The target is a GGDEF domain-containing protein from Archaea, possibly just one domain of it.

Target sequence: MKFLDPDFKSRVSQILKDLKDSLYALYEAATRDEKTKTYNMKFFSNIFEMELEKAKRGKQKLSLLILDIDFFKKLNDKYGHLIGDSVLIELAKTLQSNLRKYDILARFGGEEFVILLPETSGKRAVKVAERLRKSLHKNPTLKKFNITISIGATEYKQKDSQKRMFSRADKALYSSKKNGRNQTTLA

Starting binder: REEYLREAKHWLRLLREVYGEEEDEDDPEYVKLLKIISRRLILADDAQKALDDFYNKYGGGSSDDN

The two are predicted to dock like this:
């Protein structure tokens, strides 16, 4: 068989295509939330640990955002879960389009998202959070249903674990909700 | 699909930067799986490119393939 045979190229290309298609499907299943196509928490937690290690070594500032859709239960009660799902999908798209390439967006719960911001101080994380909050009504679906989000932000502090950063951001999120929602709190 | 390939390359680079190139025995099981999938995706893409490049430059039109 000559190595320049077009039939040989065609057969190898088909095998490679089938392999790539399977590998893309596995990669997506391993890394993504099915509904929103954001990262899943398994991927997020592992990347978070690697970025946290860099921060522990003093190599970067690191910040975390936790956000929640304001009054999402009421939205679902009024319009049904299909509309609720559309809002989740459109929110995820809007958040992703307003983040940098290496910012990590993941779905944390039913209506909660988490965002890891490498090389980002707490002060800068608040600016990112405010940009995200203000971007929602640029999306027609989110504007139609008057969707807002509340955000808790925190910056890595010496000797933080993932658990400690999550806890601090979650308390900040709670404060945002208690203080009237549709706002960001830095803790 | 191209974004996943770029992501896989980035995350493998981050893993190398943080844990070094040869640190794989103590990796969590999820990390081992992600490394396998990502490395094979990159390899398959490189192999397809190499195949295409070879045939485009020195292509089979000059060697009577059928």
């Amino acid at each position: 068989m000559k190595f320049l045979d077009p039939d040989f190229k065609s057969r190898v290309s088909q095998i490679l295509k089938d392999l790539k298609d399977s590998l893309y499907a596995l990669y997506e299943a391993a890394t993504r939330d099915e509904k929103t196509k954001t990262y899943n928490m398994k991927f997020f937690s592992n990347i978070f640990e690697m970025e946290l290690e860099k921060a522990k070594r003093g190599k970067q500032k690191l910040s975390l955002l936790i956000l929640d859709i304001d009054f999402f239960k009421k939205l679902n009660d009024k319009y049904g879960h299909l509309i609720g799902d559309s809002v989740l999908i459109e929110l995820a798209k809007t958040l992703q389009s307003n983040l940098r390439k290496y910012d990590i967006l993941a779905r944390f719960g039913g209506e909660e998202f988490v965002i890891l911001l490498p090389e980002t101080s707490g002060k800068r994380a608040v600016k990112v959070a405010e940009r995200l909050r203000k971007s929602l009504h640029k999306n027609p679906t989110l504007k139609k249903f008057n969707i807002t989000i509340s955000i808790g932000a925190t910056e890595y502090k010496q000797k933080d674990s993932q658990k400690r950063m999550f806890s601090r951001a979650d308390k900040a999120l709670y404060s945002s909700k208690k203080n009237g929602r549709n706002q960001t709190t830095l803790a | 699909r191209e974004e996943y390939l770029r992501e896989a390359k980035h995350w493998l680079r981050l893993l190398r930067e943080v844990y070094g190139e040869e640190e794989d025995e103590d990796d969590p099981e999820y990390v081992k799986l992600l490394k396998i999938i990502s490395r094979r995706l990159i390899l398959a893409d490189d192999a397809q490119k190499a195949l295409d490049d070879f045939y485009n430059k020195y292509g089979g039109g000059s060697s009577d393939d059928n």

All structures and binding outcomes here were computed, and none was measured experimentally.

## Trial 1: A8L

A8, in the binder's first helix, rested against the target's Y27. A8L underperformed the starting design in silico and was dropped. Leucine still met Y27, but binder L34 lost touch with that ring, suggesting that the extra bulk disturbed a close fit.

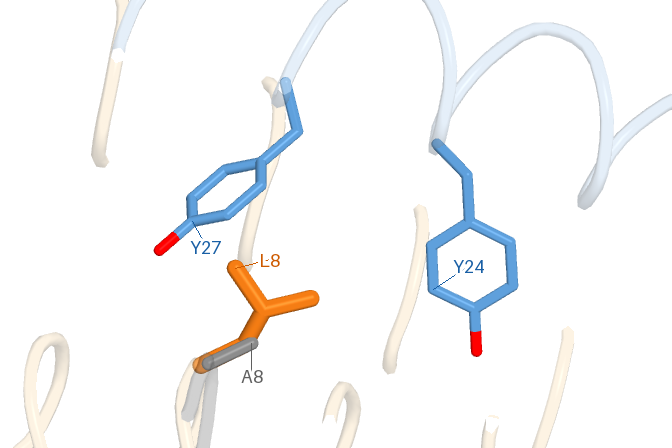
A8L beside target Y24 and Y27, with the old side chain gray, the new one orange and target residues blue. The close-ups each come from a single predicted structure, whose polar contacts are dashed; only those that persist from model to model count as bonds in the text.

## Trial 2: A44G

In the binder's second helix, A44 touched the target's K20. The predicted effect of A44G was strongly negative, so the starting design stayed. The model could no longer place the binder reliably. Glycine removes the methyl group and tends to destabilize helices, and either could have been responsible.

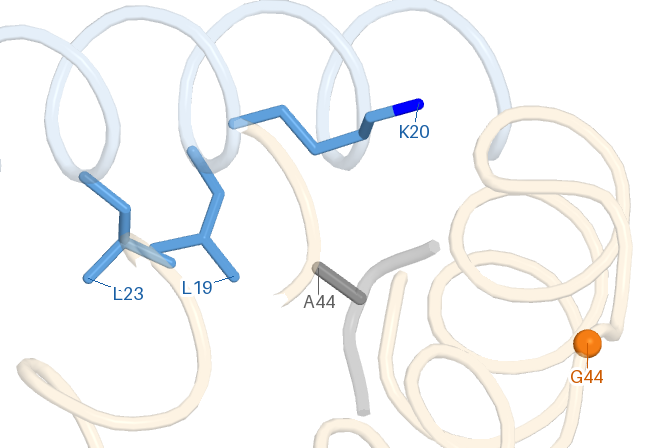
A44G laid onto the earlier design's pose, near target L19, K20 and L23.

## Trial 3: A44L

A44L replaced the same alanine, next to target K20, with a larger hydrophobic residue. This swap was predicted to strengthen binding and became the running best. Leucine kept the K20 contact and also reached target L19, probably filling greasy space that a methyl group left open.

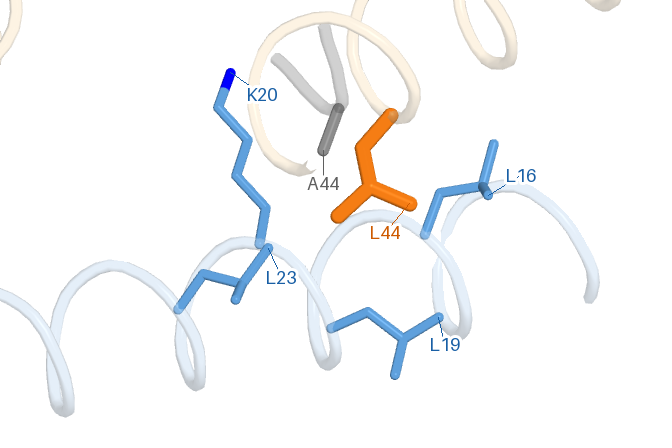
A44L among target L16, L19, K20 and L23.

## Trial 4: Y30S

Y30, in the second helix, hydrogen-bonded to the backbone of target A30 and leaned on K42, F43 and N46. Y30S left predicted affinity about level and was not kept. Serine gave up the ring's contacts but hydrogen-bonded to target N46, which may have offset the loss.

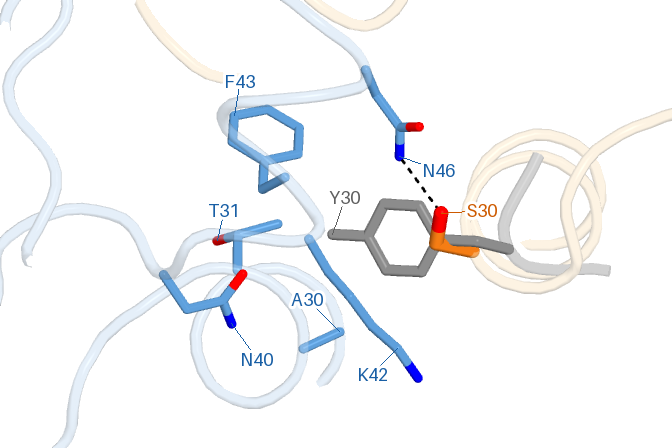
Y30S with target A30, T31, N40, K42, F43 and N46.

## Trial 5: Y19W

Y19, in the first helix, lay against target M50. With Y19W, predicted affinity decreased, and the running best stood. Tryptophan also touched M50, while distant binder Y55 lost a hydrogen bond to the backbone of target L4. The local contacts offer no clear explanation.

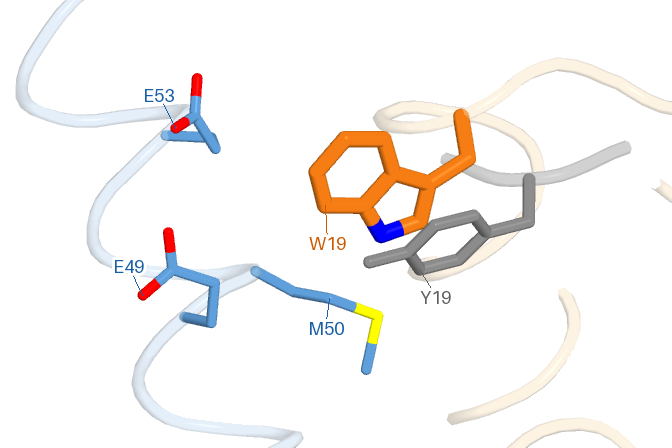
Y19W near target E49, M50 and E53, with the old binder laid onto the new pose.

## Trial 6: R40L

The second helix's R40 made a nonpolar contact with target L23. R40L was neutral in silico and was not carried forward. Leucine touched L23 too, so arginine's hydrocarbon stem probably mattered more here than its charge.

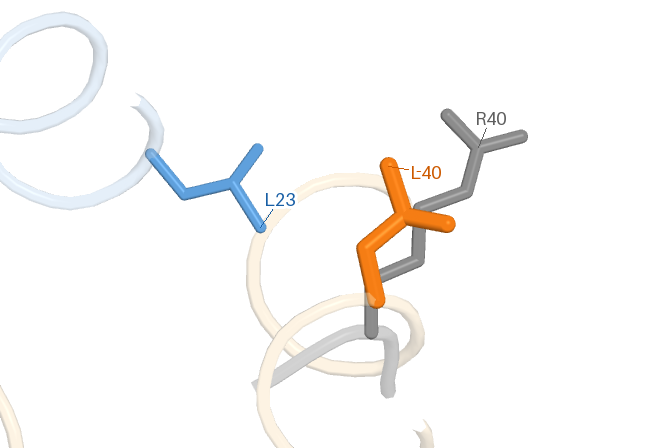
R40L next to target L23.

## Trial 7: Y4M

In the running best, Y4 of the first helix sat against target E28. Y4M made the design less likely to bind, by the model, and was discarded. Methionine met target Y24 and Y27 instead, and binder L34 lost its Y27 contact. A flexible chain may have been a poor substitute for the rigid ring.

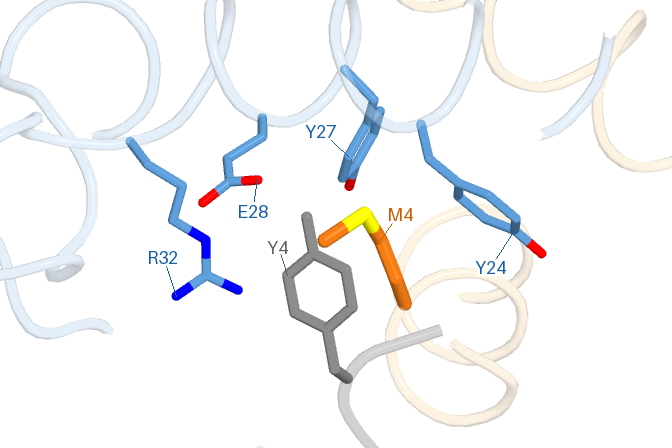
Y4M with target Y24, Y27, E28 and R32.

## Trial 8: L14Q

L14, in the first helix, was in contact with target M50. L14Q outperformed the running best in silico and took its place, joining A44L. Glutamine only grazed target M50 and K54. Binder K9 gained a contact with target Y24, while binder L15 and Y19 left M50 and binder Y4 left E28. These contacts do not readily explain the gain, though a polar residue may suit a spot near the target's charged E51 and K54.

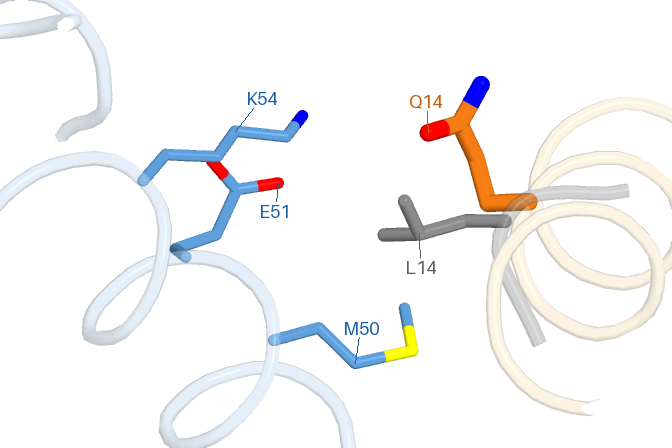
L14Q beside target M50, E51 and K54.

## Trial 9: G61D

G61, in the binder's C-terminal tail, had no lasting contact with the target. G61D made no appreciable difference to predicted binding, so glycine stayed. Aspartate found no steady partner either, as might be expected away from the interface.

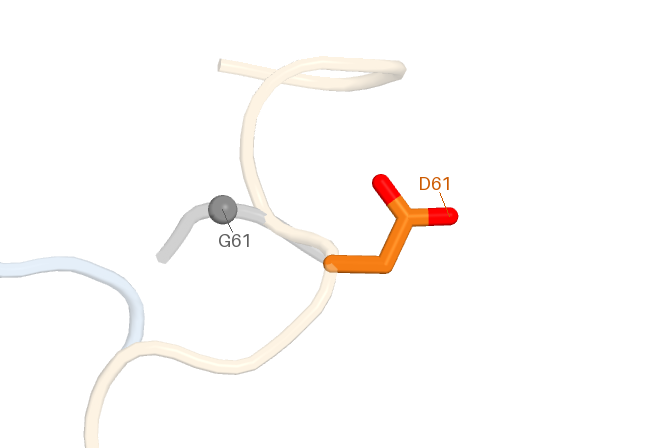
G61D, with the old binder laid onto the new pose and no target residue near enough to draw.

## Trial 10: R40W

R40W put a large aromatic group where the binder's arginine touched target L23. The predicted effect was negative, and the swap was dropped. Tryptophan contacted L23 without finding another partner. Since leucine had been tolerated, the site probably accepts an aliphatic chain more easily than a broad, rigid ring.

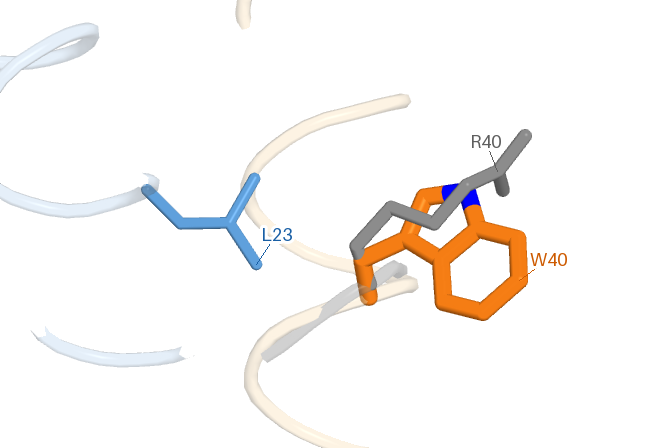
R40W next to target L23.

## Trial 11: Q48Y

Q48, in the second helix, hydrogen-bonded to target S13 and nestled against S13 and L16. Q48Y was predicted to weaken binding greatly and was not kept. Tyrosine retained L16 but lost S13, and contacts around the start of the first helix rearranged. Glutamine's slim shape and amide probably suited the small target serine better.

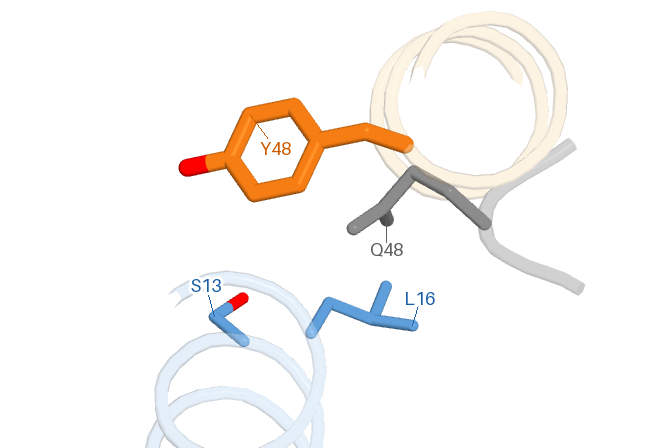
Q48Y with target S13 and L16.

## Trial 12: L34F

The second helix's L34 was tucked against target Y27 and F43. Predicted affinity fell sharply with L34F, leaving the running best unchanged. Phenylalanine kept both partners and added target T31, but binder L5 and A8 lost target Y24. The ring may have been too large, nudging the neighboring helix aside.

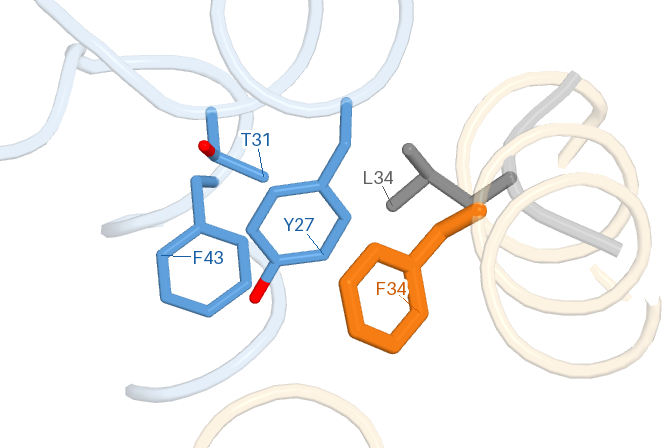
L34F among target Y27, T31 and F43.

## Trial 13: L51F

Farther along that helix, L51 touched target K9, V12 and S13. L51F underperformed by a wide margin in silico and was set aside. Phenylalanine traded target S13 for F8, while binder A47 lost target L16 and binder D52 lost its salt bridge to target K9. The bulkier ring probably disrupted the fit on both sides.

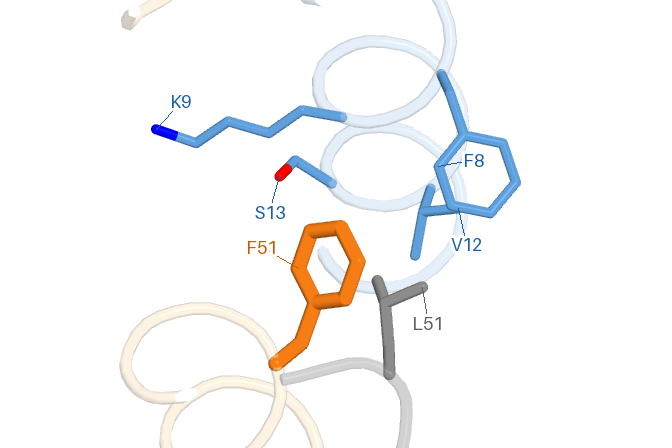
L51F with target F8, K9, V12 and S13.

## Trial 14: A8L

A8L was tried on the running best, where binder A8 now touched both Y24 and Y27 of the target. The design became much less likely to bind, by the model, and alanine stayed. Leucine met only Y27, and binder K9 and L12 lost target Y24 and Y27, respectively. Together with trial 1, this suggests little spare room beside these tyrosines.

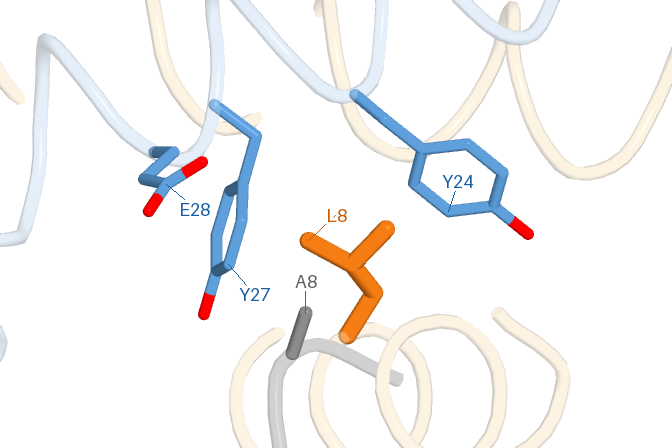
A8L near target Y24, Y27 and E28.

## Trial 15: A47N

A47, in the second helix, lay against target L16. A47N had a large negative predicted effect and was discarded. Asparagine hardly reached L16, and the binder shifted on the target. A polar amide probably fits this hydrophobic spot poorly, and asparagine also favors helices less than alanine does.

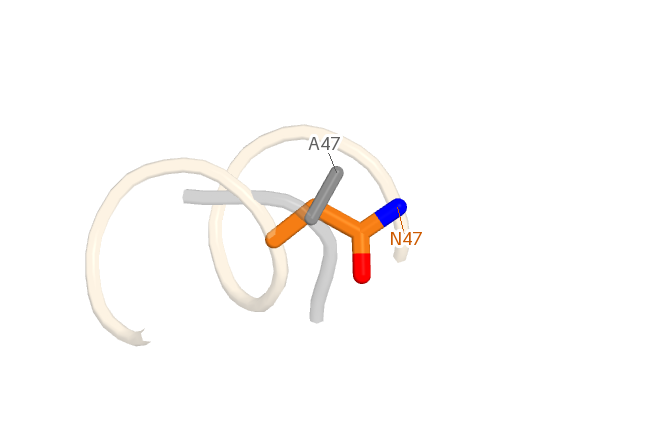
A47N, with the old binder laid onto the new pose and no target residue near enough to draw.

## Trial 16: L44A

L44A restored the original alanine where the binder's leucine touched target L19 and K20. It was predicted to weaken binding, so leucine remained. Alanine reached only K20, supporting the idea that the longer side chain helped by extending to L19, with or without Q14 in the binder.

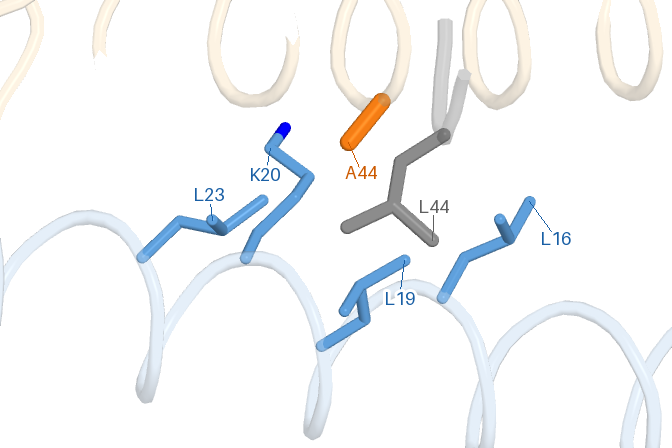
L44A among target L16, L19, K20 and L23.

## Trial 17: D45N

D45, in the second helix, formed a salt bridge with target K20. With D45N, predicted affinity decreased steeply, and the swap was not adopted. Asparagine hydrogen-bonded to target Y24 instead. Because the two side chains are similar in size, the lost negative charge was the likely cause.

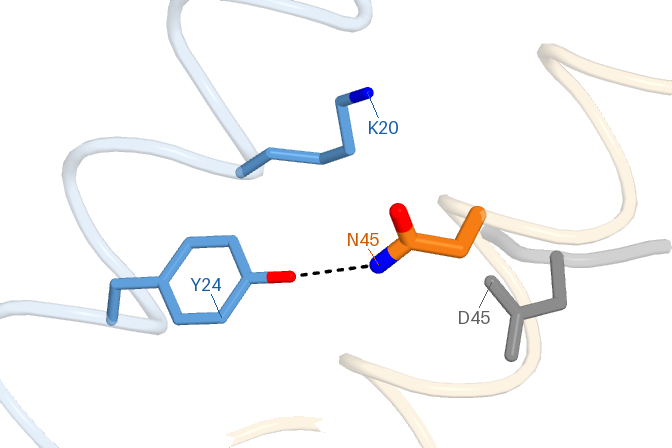
D45N near target K20 and Y24, with the old binder laid onto the new pose.

## Trial 18: L41N

L41, midway along the second helix, fitted against target K20, L23 and Y24. L41N badly underperformed the running best in silico and was dropped. No dependable binding arrangement emerged, probably because a short polar residue could not replace leucine on this hydrophobic surface.

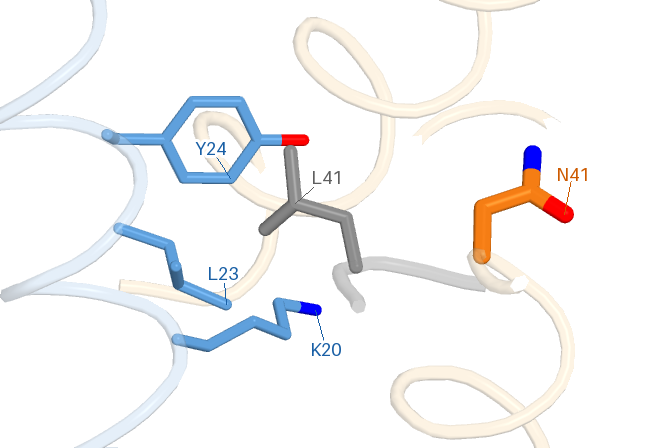
L41N laid onto the earlier design's pose, near target K20, L23 and Y24.

## The overall best and what the target wants

The best design came from trial 8 and carried A44L and L14Q. It far outperformed the start in silico, with a confidently predicted interface.

Final binder: REEYLREAKHWLRQLREVYGEEEDEDDPEYVKLLKIISRRLILLDDAQKALDDFYNKYGGGSSDDN

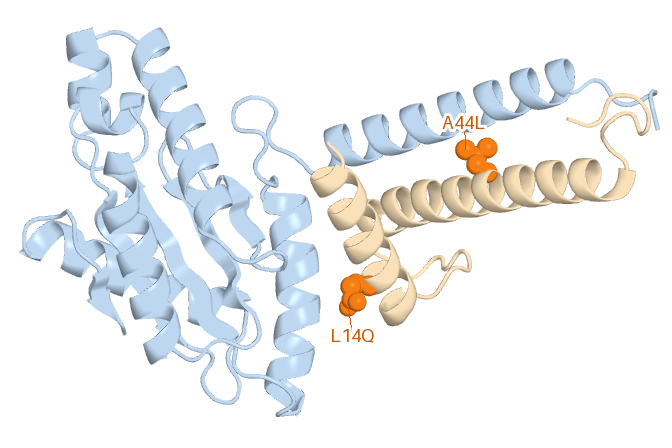
The final complex, with the target pale blue, the binder pale orange and side chains that differ from the start as orange spheres.

The predictions favor a binder whose second helix lays well-fitted aliphatic side chains along the target helix running from K9 to Y27. That means leucine at binder positions 34, 41, 44 and 51, and alanine at 47. The polar partners they favor alongside are binder D45, whose charge pairs with target K20, and binder Q48, which hydrogen-bonds to target S13.

In the first helix, they favor a small residue at 8, tyrosines at 4 and 19, and glutamine over leucine at 14. Binder W11 also contacted target F43, I47 and I104, and binder E7 paired with target R32, but neither was tested. Binder positions 30, 40 and 61 tolerated serine, leucine and aspartate, respectively.

The swaps to avoid, by the model, are aromatic rings at binder positions 34, 40, 48 and 51, extra bulk at 8 or 19, asparagine at 41 or 47, a shorter side chain at 44, and loss of the charge at 45.